The target was shikimate kinase from Sporomusaceae.

Target sequence: MKNIVLIGMPGSGKSSIGAMVSEKLKTTFLDIDHYIEVKEQKKIPELFLSGEAYFRQIESNAVKELYRENSLVIATGGGIVTRPENMVLLRETGIIFYIERPLPMILASSDLTTRPLLAEDNNKIYTLHQERKHLYENYCHFRIPNHGILEKAAEQIVTIIKESQ

Starting nanobody, numbered sequentially along its chain: DVQLVESGGGLVQAGGSLRLSCAASGFNFEYYIMYWGRQAPGKGREWVSFIIHRGGTTAYASSVKGRFTISRDNAKNTLYLQMNNLKPEDTALYYCAKEFFSFGGKYSLSWGQGTQVTVSS

This is the structural model for those sequences.
């Protein structure tokens, strides 16, 4: 089975939906930010203290380590799309799902204090979205709306995967 | 009902080898990322190694890379740690753990009881 890769804004529900998809498909869920934190023995905000470019290189190295796996459900960080190299590798071995959650819903229901680019000003999410929306749209194979019913989004992904087999 | 039972620890001279085992029950072992960690006397617990569900990707702490090898046998629900060229600083209580994602959106580790490894100089 190809990898199942979830992209989208911080707070779009990638990890929760990804965990549900992995449970339904009986395979492994991996959040790439968590993978990084374990390997680096530092939290993402701590890595950003050395600069965003430093973190992006660590993130790209993680993609290089993981993309040749199979049958993983991978939740990615919101900025993984900003380096085209990441998306070339992830698309080679996986199917890319863009998890779309309305920005007002992200602001109302998400804890963004641990997201380095959003922690001090949650309203920067609108700027971040403007910068990244075209990347999510261009790199994804499928768009999956998340209006709060996580099971519905997970079921759409599972249906698409089963139909493409 | 998750149970993780470590074994294979013991006393060994520096430069020696040990193979640790972790018998897993109460969950679908093959679907989980598995970890080894250790706790030296007077120190906090540190991660040693992990292995993904199919065994393709492994990772190691820098202090053990090249000396330790993590593996798993999903048919036997068993995780292994082959430890070669052991050093006195490897003396610790060694734990296995499984990773899971809770509905609260947080990663958690379920740890075993541990097995003691003592390396004499």
């Amino acid at each position: 089975m190809k990898n199942i890769v979830l992209i989208g804004m911080p707070g779009s529900g990638k990890s929760s939906i990804g965990a549900m998809v992995s449970e339904k498909l009986k395979t492994t869920f991996l959040d790439i930010d968590h993978y990084i934190e374990v390997k680096e023995q530092k939290k993402i905000p701590e890595l950003f203290l050395s600069g965003e470019a430093y973190f992006r290189q660590i993130e790209s190295n993680a993609v290089k380590e993981l993309y040749r796996e199979n049958s993983l459900v991978i939740a990615t960080g919101g900025g993984i799309v900003t380096r085209p190299e990441n998306m070339v590798l992830l698309r080679e071995t996986g199917i890319i799902f863009y998890i779309e959650r309305p920005l007002p819903m992200i602001l109302a229901s998400s804890d963004l204090t641990t997201r380095p680019l959003l922690a001090e000003d949650n309203n920067k999410i609108y700027t971040l979205h403007q910068e990244r929306k075209h990347l999510y749209e261009n790199y994804c194979h499928f768009r999956i709306p998340n209006h709060g019913i996580l099971e519905k989004a997970a079921e759409q992904i599972v249906t698409i995967i089963k139909e493409s087999q | 009902d998750v149970q993780l039972v470590e074994s294979g620890g013991g006393l060994v001279q520096a430069g020696g080898s040990l193979r640790l085992s972790c018998a897993a029950s109460g969950f679908n072992f093959e679907y989980y990322i598995m970890y080894w960690g250790r706790q030296a006397p007077g120190k906090g617990r540190e991660w040693v190694s992990f292995i993904i569900h199919r065994g393709g990707t492994t990772a190691y702490a820098s202090s053990v890379k090249g000396r330790f090898t993590i593996s798993r046998d999903n048919a036997k629900n068993t995780l292994y740690l082959q430890m070669n060229n052991l050093k006195p600083e490897d003396t610790a209580l060694y734990y296995c753990a499984k990773e899971f994602f809770s509905f609260g959106g947080k990663y958690s580790l379920s740890w075993g009881q541990g097995t003691q490894v003592t390396v004499s100089s």

All structures and binding outcomes described here were computed, and none was measured in an experiment.

The first candidate carried Tyr107Trp in CDR3 and ranked about level with the starting nanobody, which remained the working design. Both rings lay against target Phe29, Asp31 and His34. Tryptophan gave up the tyrosine's hydrogen bond to the Asp31 backbone, and binder Phe101 lost touch with target Ser16. The broader ring may have offset these losses.

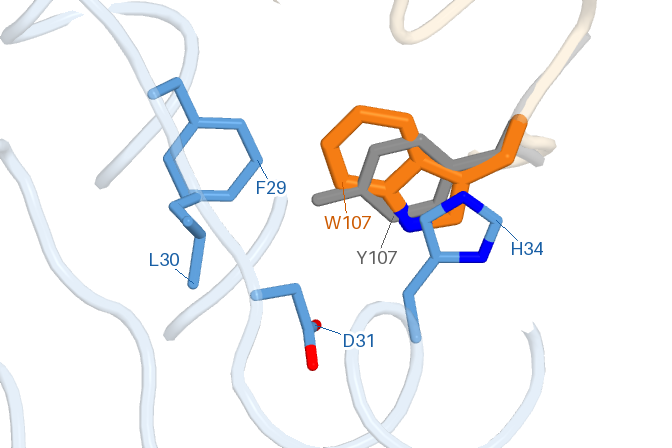
Tyr107Trp beside target Phe29, Asp31 and His34, with the old side chain gray, the new one orange and target residues blue. Here and below, any dashes link polar atoms that lie close in one sampled model; some don't hold up in repeat predictions, and the text doesn't count them.

Tyr31Ser/Ile52Thr gave a poorer predicted binder. In CDR1, Tyr31 had rested on target Lys26 and hydrogen-bonded through its backbone to Thr28, while Ile52 in CDR2 had leaned on target Glu69. The candidate could not be placed reliably, so its contacts were unknown. Two smaller, polar side chains plausibly buried less surface.

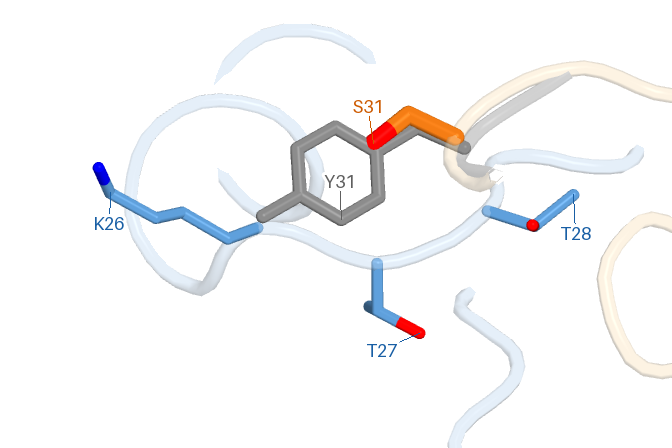
Tyr31Ser, laid onto the earlier design's pose, near target Lys26, Thr27 and Thr28.

The predicted effect of Ile52Tyr/Glu99Tyr/Tyr107Gln was negative. It put bulky rings in place of the isoleucine beside target Glu69 and the CDR3 glutamate that hydrogen-bonded to target His34, and removed the ring covering target Phe29 and Asp31. No trustworthy binding arrangement emerged, and the loss could not be assigned to any one substitution.

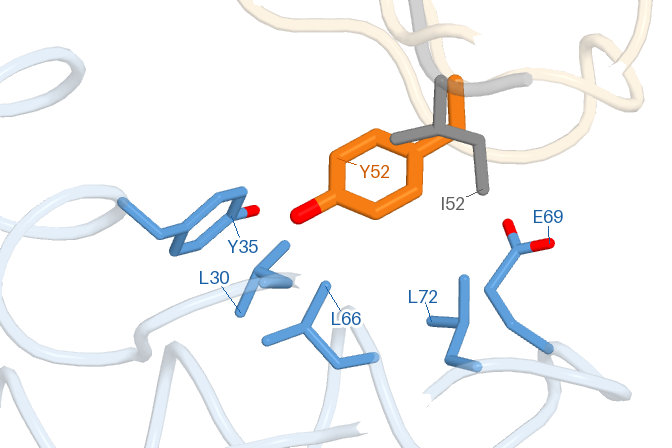
Ile52Tyr among target Leu30, Tyr35, Leu66, Glu69 and Leu72.

Arg54Lys/Tyr107Ala ranked lower than the working design. Arg54 in CDR2 had only grazed target Asn70 and Ser71, and lysine kept its charge. Trimming the well-engaged binder Tyr107 to a methyl group seemed the likelier cause, although neither substitution was tested alone and the modelled complex was too uncertain to inspect.

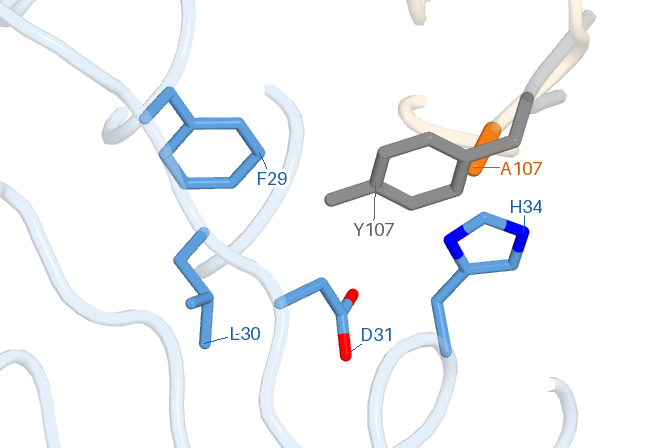
Tyr107Ala facing target Phe29, Asp31 and His34.

Tyr31Arg produced a far better predicted binder and became the working design. Like tyrosine, the arginine lay along target Lys26 and kept the backbone hydrogen bond to Thr28. It also formed a salt bridge with target Glu23 and hydrogen bonds to the backbones of Ser22 and Thr27. A long side chain tipped with positively charged hydrogen-bond donors suits such a cluster of oxygen atoms. These gains apparently outweighed the nearby positive charge of Lys26 and a lost contact between binder Ile33 and target Thr28.

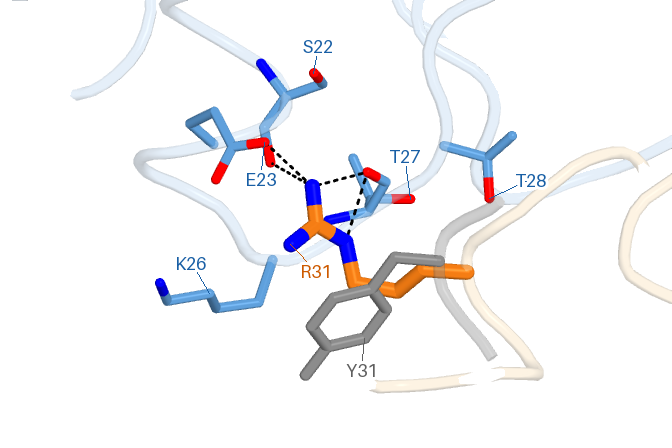
Tyr31Arg with target Ser22, Glu23, Lys26, Thr27 and Thr28.

Ile52Val/His53Gly/Tyr107Pro was predicted to stabilize the complex, and all three substitutions were carried forward. Valine still met target Glu69. His53 in CDR2 had touched target Thr28 and Leu72 and hydrogen-bonded to the Asn70 backbone, whereas glycine scarcely reached Thr28. Proline retained only target His34 from the tyrosine's partners, and binder Arg54 lost a hydrogen bond to target Asn70. These thinner contacts did not explain the gain. Glycine frees a backbone and proline restricts it, so the loops may have settled more favorably.

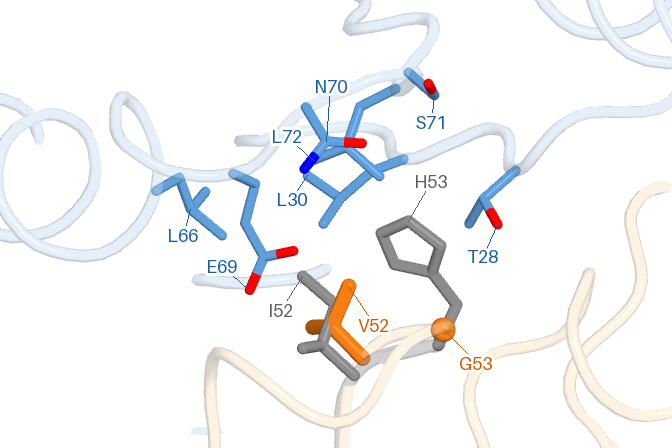
Ile52Val/His53Gly near target Thr28, Leu30, Glu69, Asn70 and Leu72.

With Arg31Ala, the candidate ranked far lower. The backbone hydrogen bond to target Thr28 survived, as it needed no side chain from the binder. Gone were the salt bridge to target Glu23, the hydrogen bonds to Ser22 and Thr27, and the packing against Lys26 and Thr27. This single substitution supported the view that the arginine's reach and charge made the position valuable.

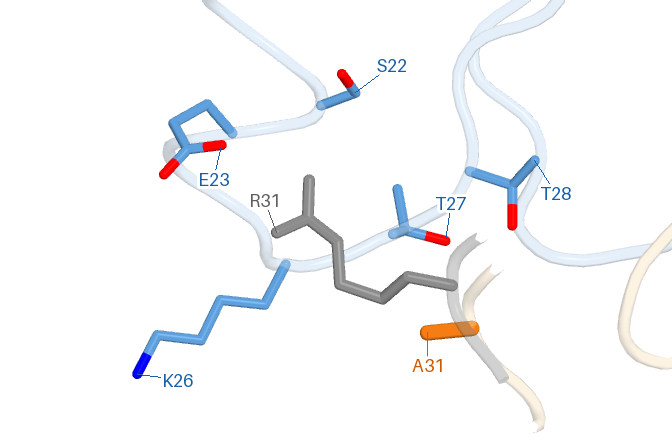
Arg31Ala opposite target Ser22, Glu23, Lys26, Thr27 and Thr28.

Phe50Asp/Pro107Ser had a strongly negative predicted effect. Phe50 in CDR2 had nestled against Tyr35, Val38 and Lys39 on a target helix, and Pro107 had touched target His34. The candidate's placement was unresolved. Aspartate might look like a partner for Lys39, but burying a short, charged group where a ring had covered largely nonpolar surface was probably costly. The serine may have contributed too.

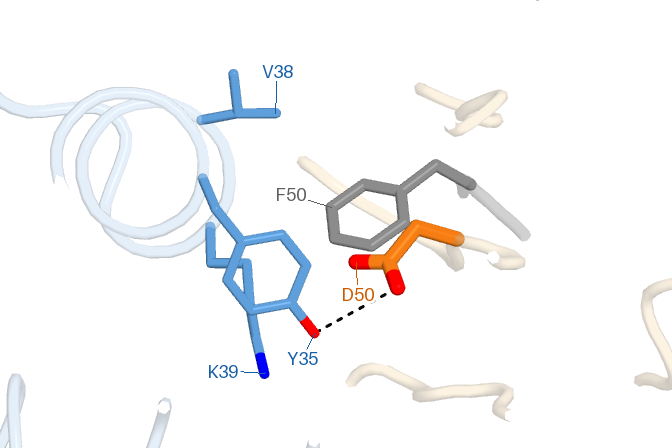
Phe50Asp against target Tyr35, Val38 and Lys39.

The CDR3 pair Gly104Ser/Pro107Gln was predicted to destabilize the complex. Serine preserved the glycine's backbone hydrogen bond to target Ser16, and glutamine stayed against target His34 while adding a hydrogen bond to it. The contacts thus offered no reason for the decline. Replacing both a glycine and a proline may have changed the loop's preferred shape.

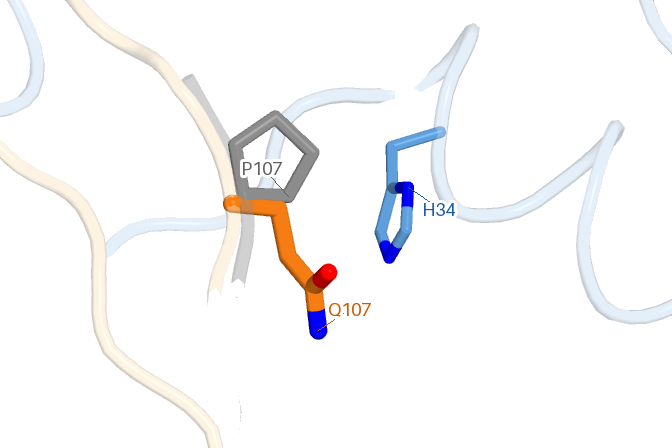
Pro107Gln next to target His34.

Tyr35Phe/Gly105Leu made a much poorer predicted binder. The binder's residue 35, in CDR1, contacted target Val38 with or without its hydroxyl. Gly105 in CDR3 had brushed target Ser15 and Ser16, and leucine found no lasting partner. Such small contact changes left the large drop unexplained, though the hydroxyl or the glycine might have supported the nanobody's own conformation.

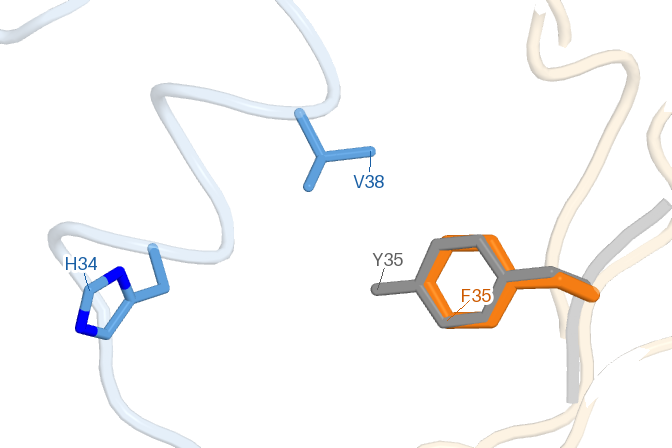
Binder Tyr35Phe near target His34 and Val38.

Gly55Ala in CDR2 ranked higher and entered the working design. Glycine had made no consistent contact with the target, whereas alanine rested against target Glu69. The added methyl group probably supplied a little packing, and it may also have steadied the loop.

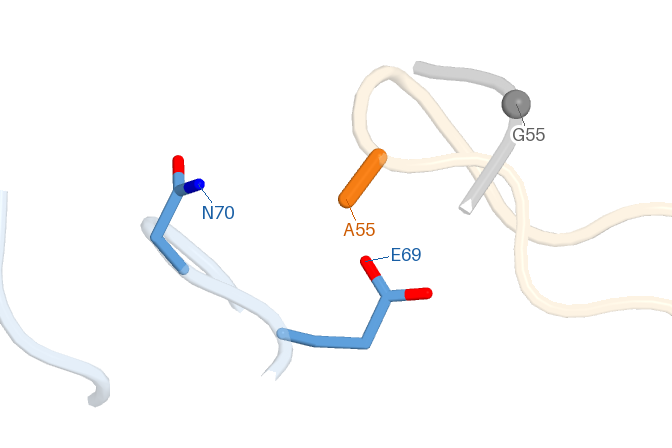
Gly55Ala by target Glu69 and Asn70, with the old binder laid onto the new pose.

Ile33Leu in CDR1 was predicted to destabilize the complex greatly. Isoleucine had fitted against target Thr28 and Leu30, but leucine only skimmed these residues and Phe29. Binder Arg31 also no longer sat close to the positive charge of target Lys26, hinting at a shift in that loop. The two isomers differ in where they branch, so this patch seemed to require a particular shape as well as hydrophobicity.

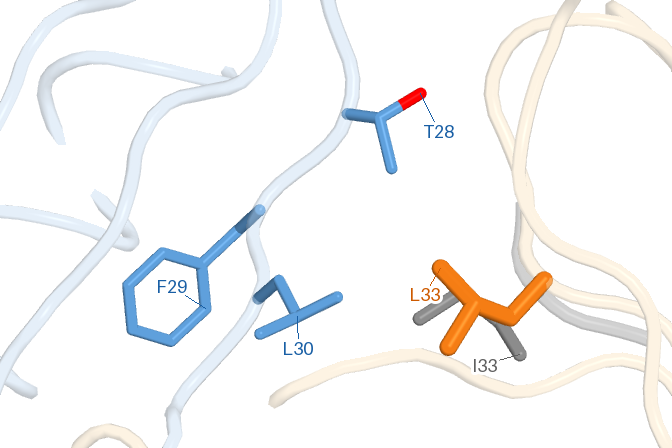
Ile33Leu over target Thr28, Phe29 and Leu30.

For Arg54Lys/Phe101Tyr the predicted effect was positive, and both substitutions were kept. Arg54 had by then been hydrogen-bonded to target Ser71, while lysine made only a glancing contact with target Glu69. In CDR3, tyrosine retained the phenylalanine's packing on target Phe29 and extended it to Asp31. A ring with a polar tip plausibly suited this meeting of aromatic and acidic residues, but the two contributions could not be separated.

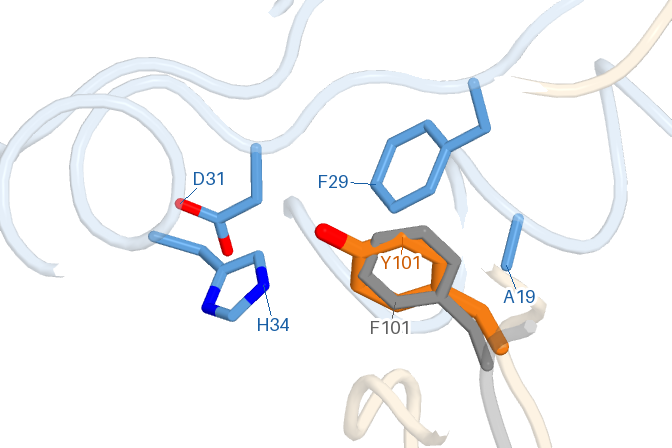
Phe101Tyr amid target Ala19, Phe29, Asp31 and His34.

Glu99Tyr yielded a far poorer predicted binder. Glutamate had hydrogen-bonded to target His34, which the tyrosine hardly touched. A carboxylate is a good acceptor for a histidine's ring NH, and the larger, stiffer tyrosine presumably could not reproduce that geometry.

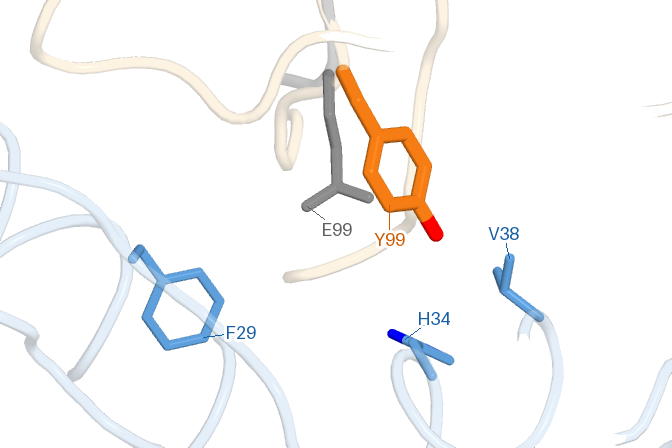
Glu99Tyr alongside target Phe29, His34 and Val38.

Tyr32Asn/Tyr101Ile/Pro107His ranked much lower. Residue 32 in CDR1 was marginal to the interface before and after. Isoleucine kept target Phe29 but lost Asp31, while histidine reached both in addition to His34. Elsewhere, binder Trp47 gained a hydrogen bond to the backbone of target Val38, and binder Arg31 stopped packing against target Glu23. Losing the ring at 101 or disturbing CDR1 may have outweighed the new contacts, but no single cause was isolated.

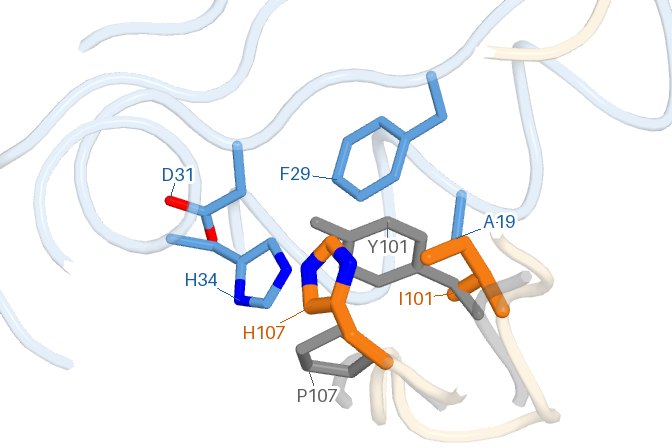
Tyr101Ile/Pro107His with target Ala19, Phe29, Asp31 and His34.

The best design overall carried Tyr31Arg/Ile52Val/His53Gly/Arg54Lys/Gly55Ala/Phe101Tyr/Tyr107Pro. It was a far better predicted binder than the starting nanobody, and its interface was modelled with confidence.

Final sequence: DVQLVESGGGLVQAGGSLRLSCAASGFNFERYIMYWGRQAPGKGREWVSFIVGKAGTTAYASSVKGRFTISRDNAKNTLYLQMNNLKPEDTALYYCAKEFYSFGGKPSLSWGQGTQVTVSS

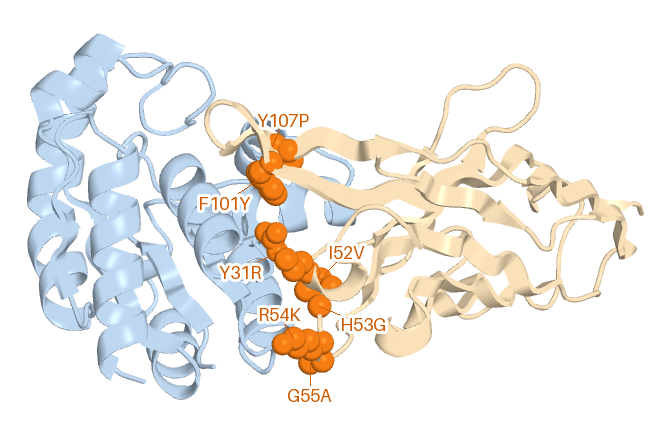
The whole final complex, with the target pale blue, the binder pale orange and side chains that differ from the start as orange spheres.

Against this target, the predictions most clearly favored three binder side chains, each probed by single substitution: a long, positive arginine at 31 for target Glu23 and the neighboring backbone, a beta-branched isoleucine at 33 for target Thr28 and Leu30, and a hydrogen-bonding glutamate at 99 for target His34. Alanine, leucine and tyrosine, respectively, were strongly disfavored there. The binder's aromatic Phe50 and framework Trp47 covered the target helix around Val38 and Lys39, while its compact Val52, Ala55 and Thr57 gathered around target Glu69, with Thr57 supplying hydrogen bonds.

Less certainly, because the substitutions came in groups, the predictions favored tyrosine at binder position 101 over target Phe29 and Asp31, glycine at 53, 104 and 105, and proline at 107. They disfavored combinations that put an acidic residue at 50, removed the ring at 101 or added side chains at 104 or 105, even when the candidate gained a contact elsewhere.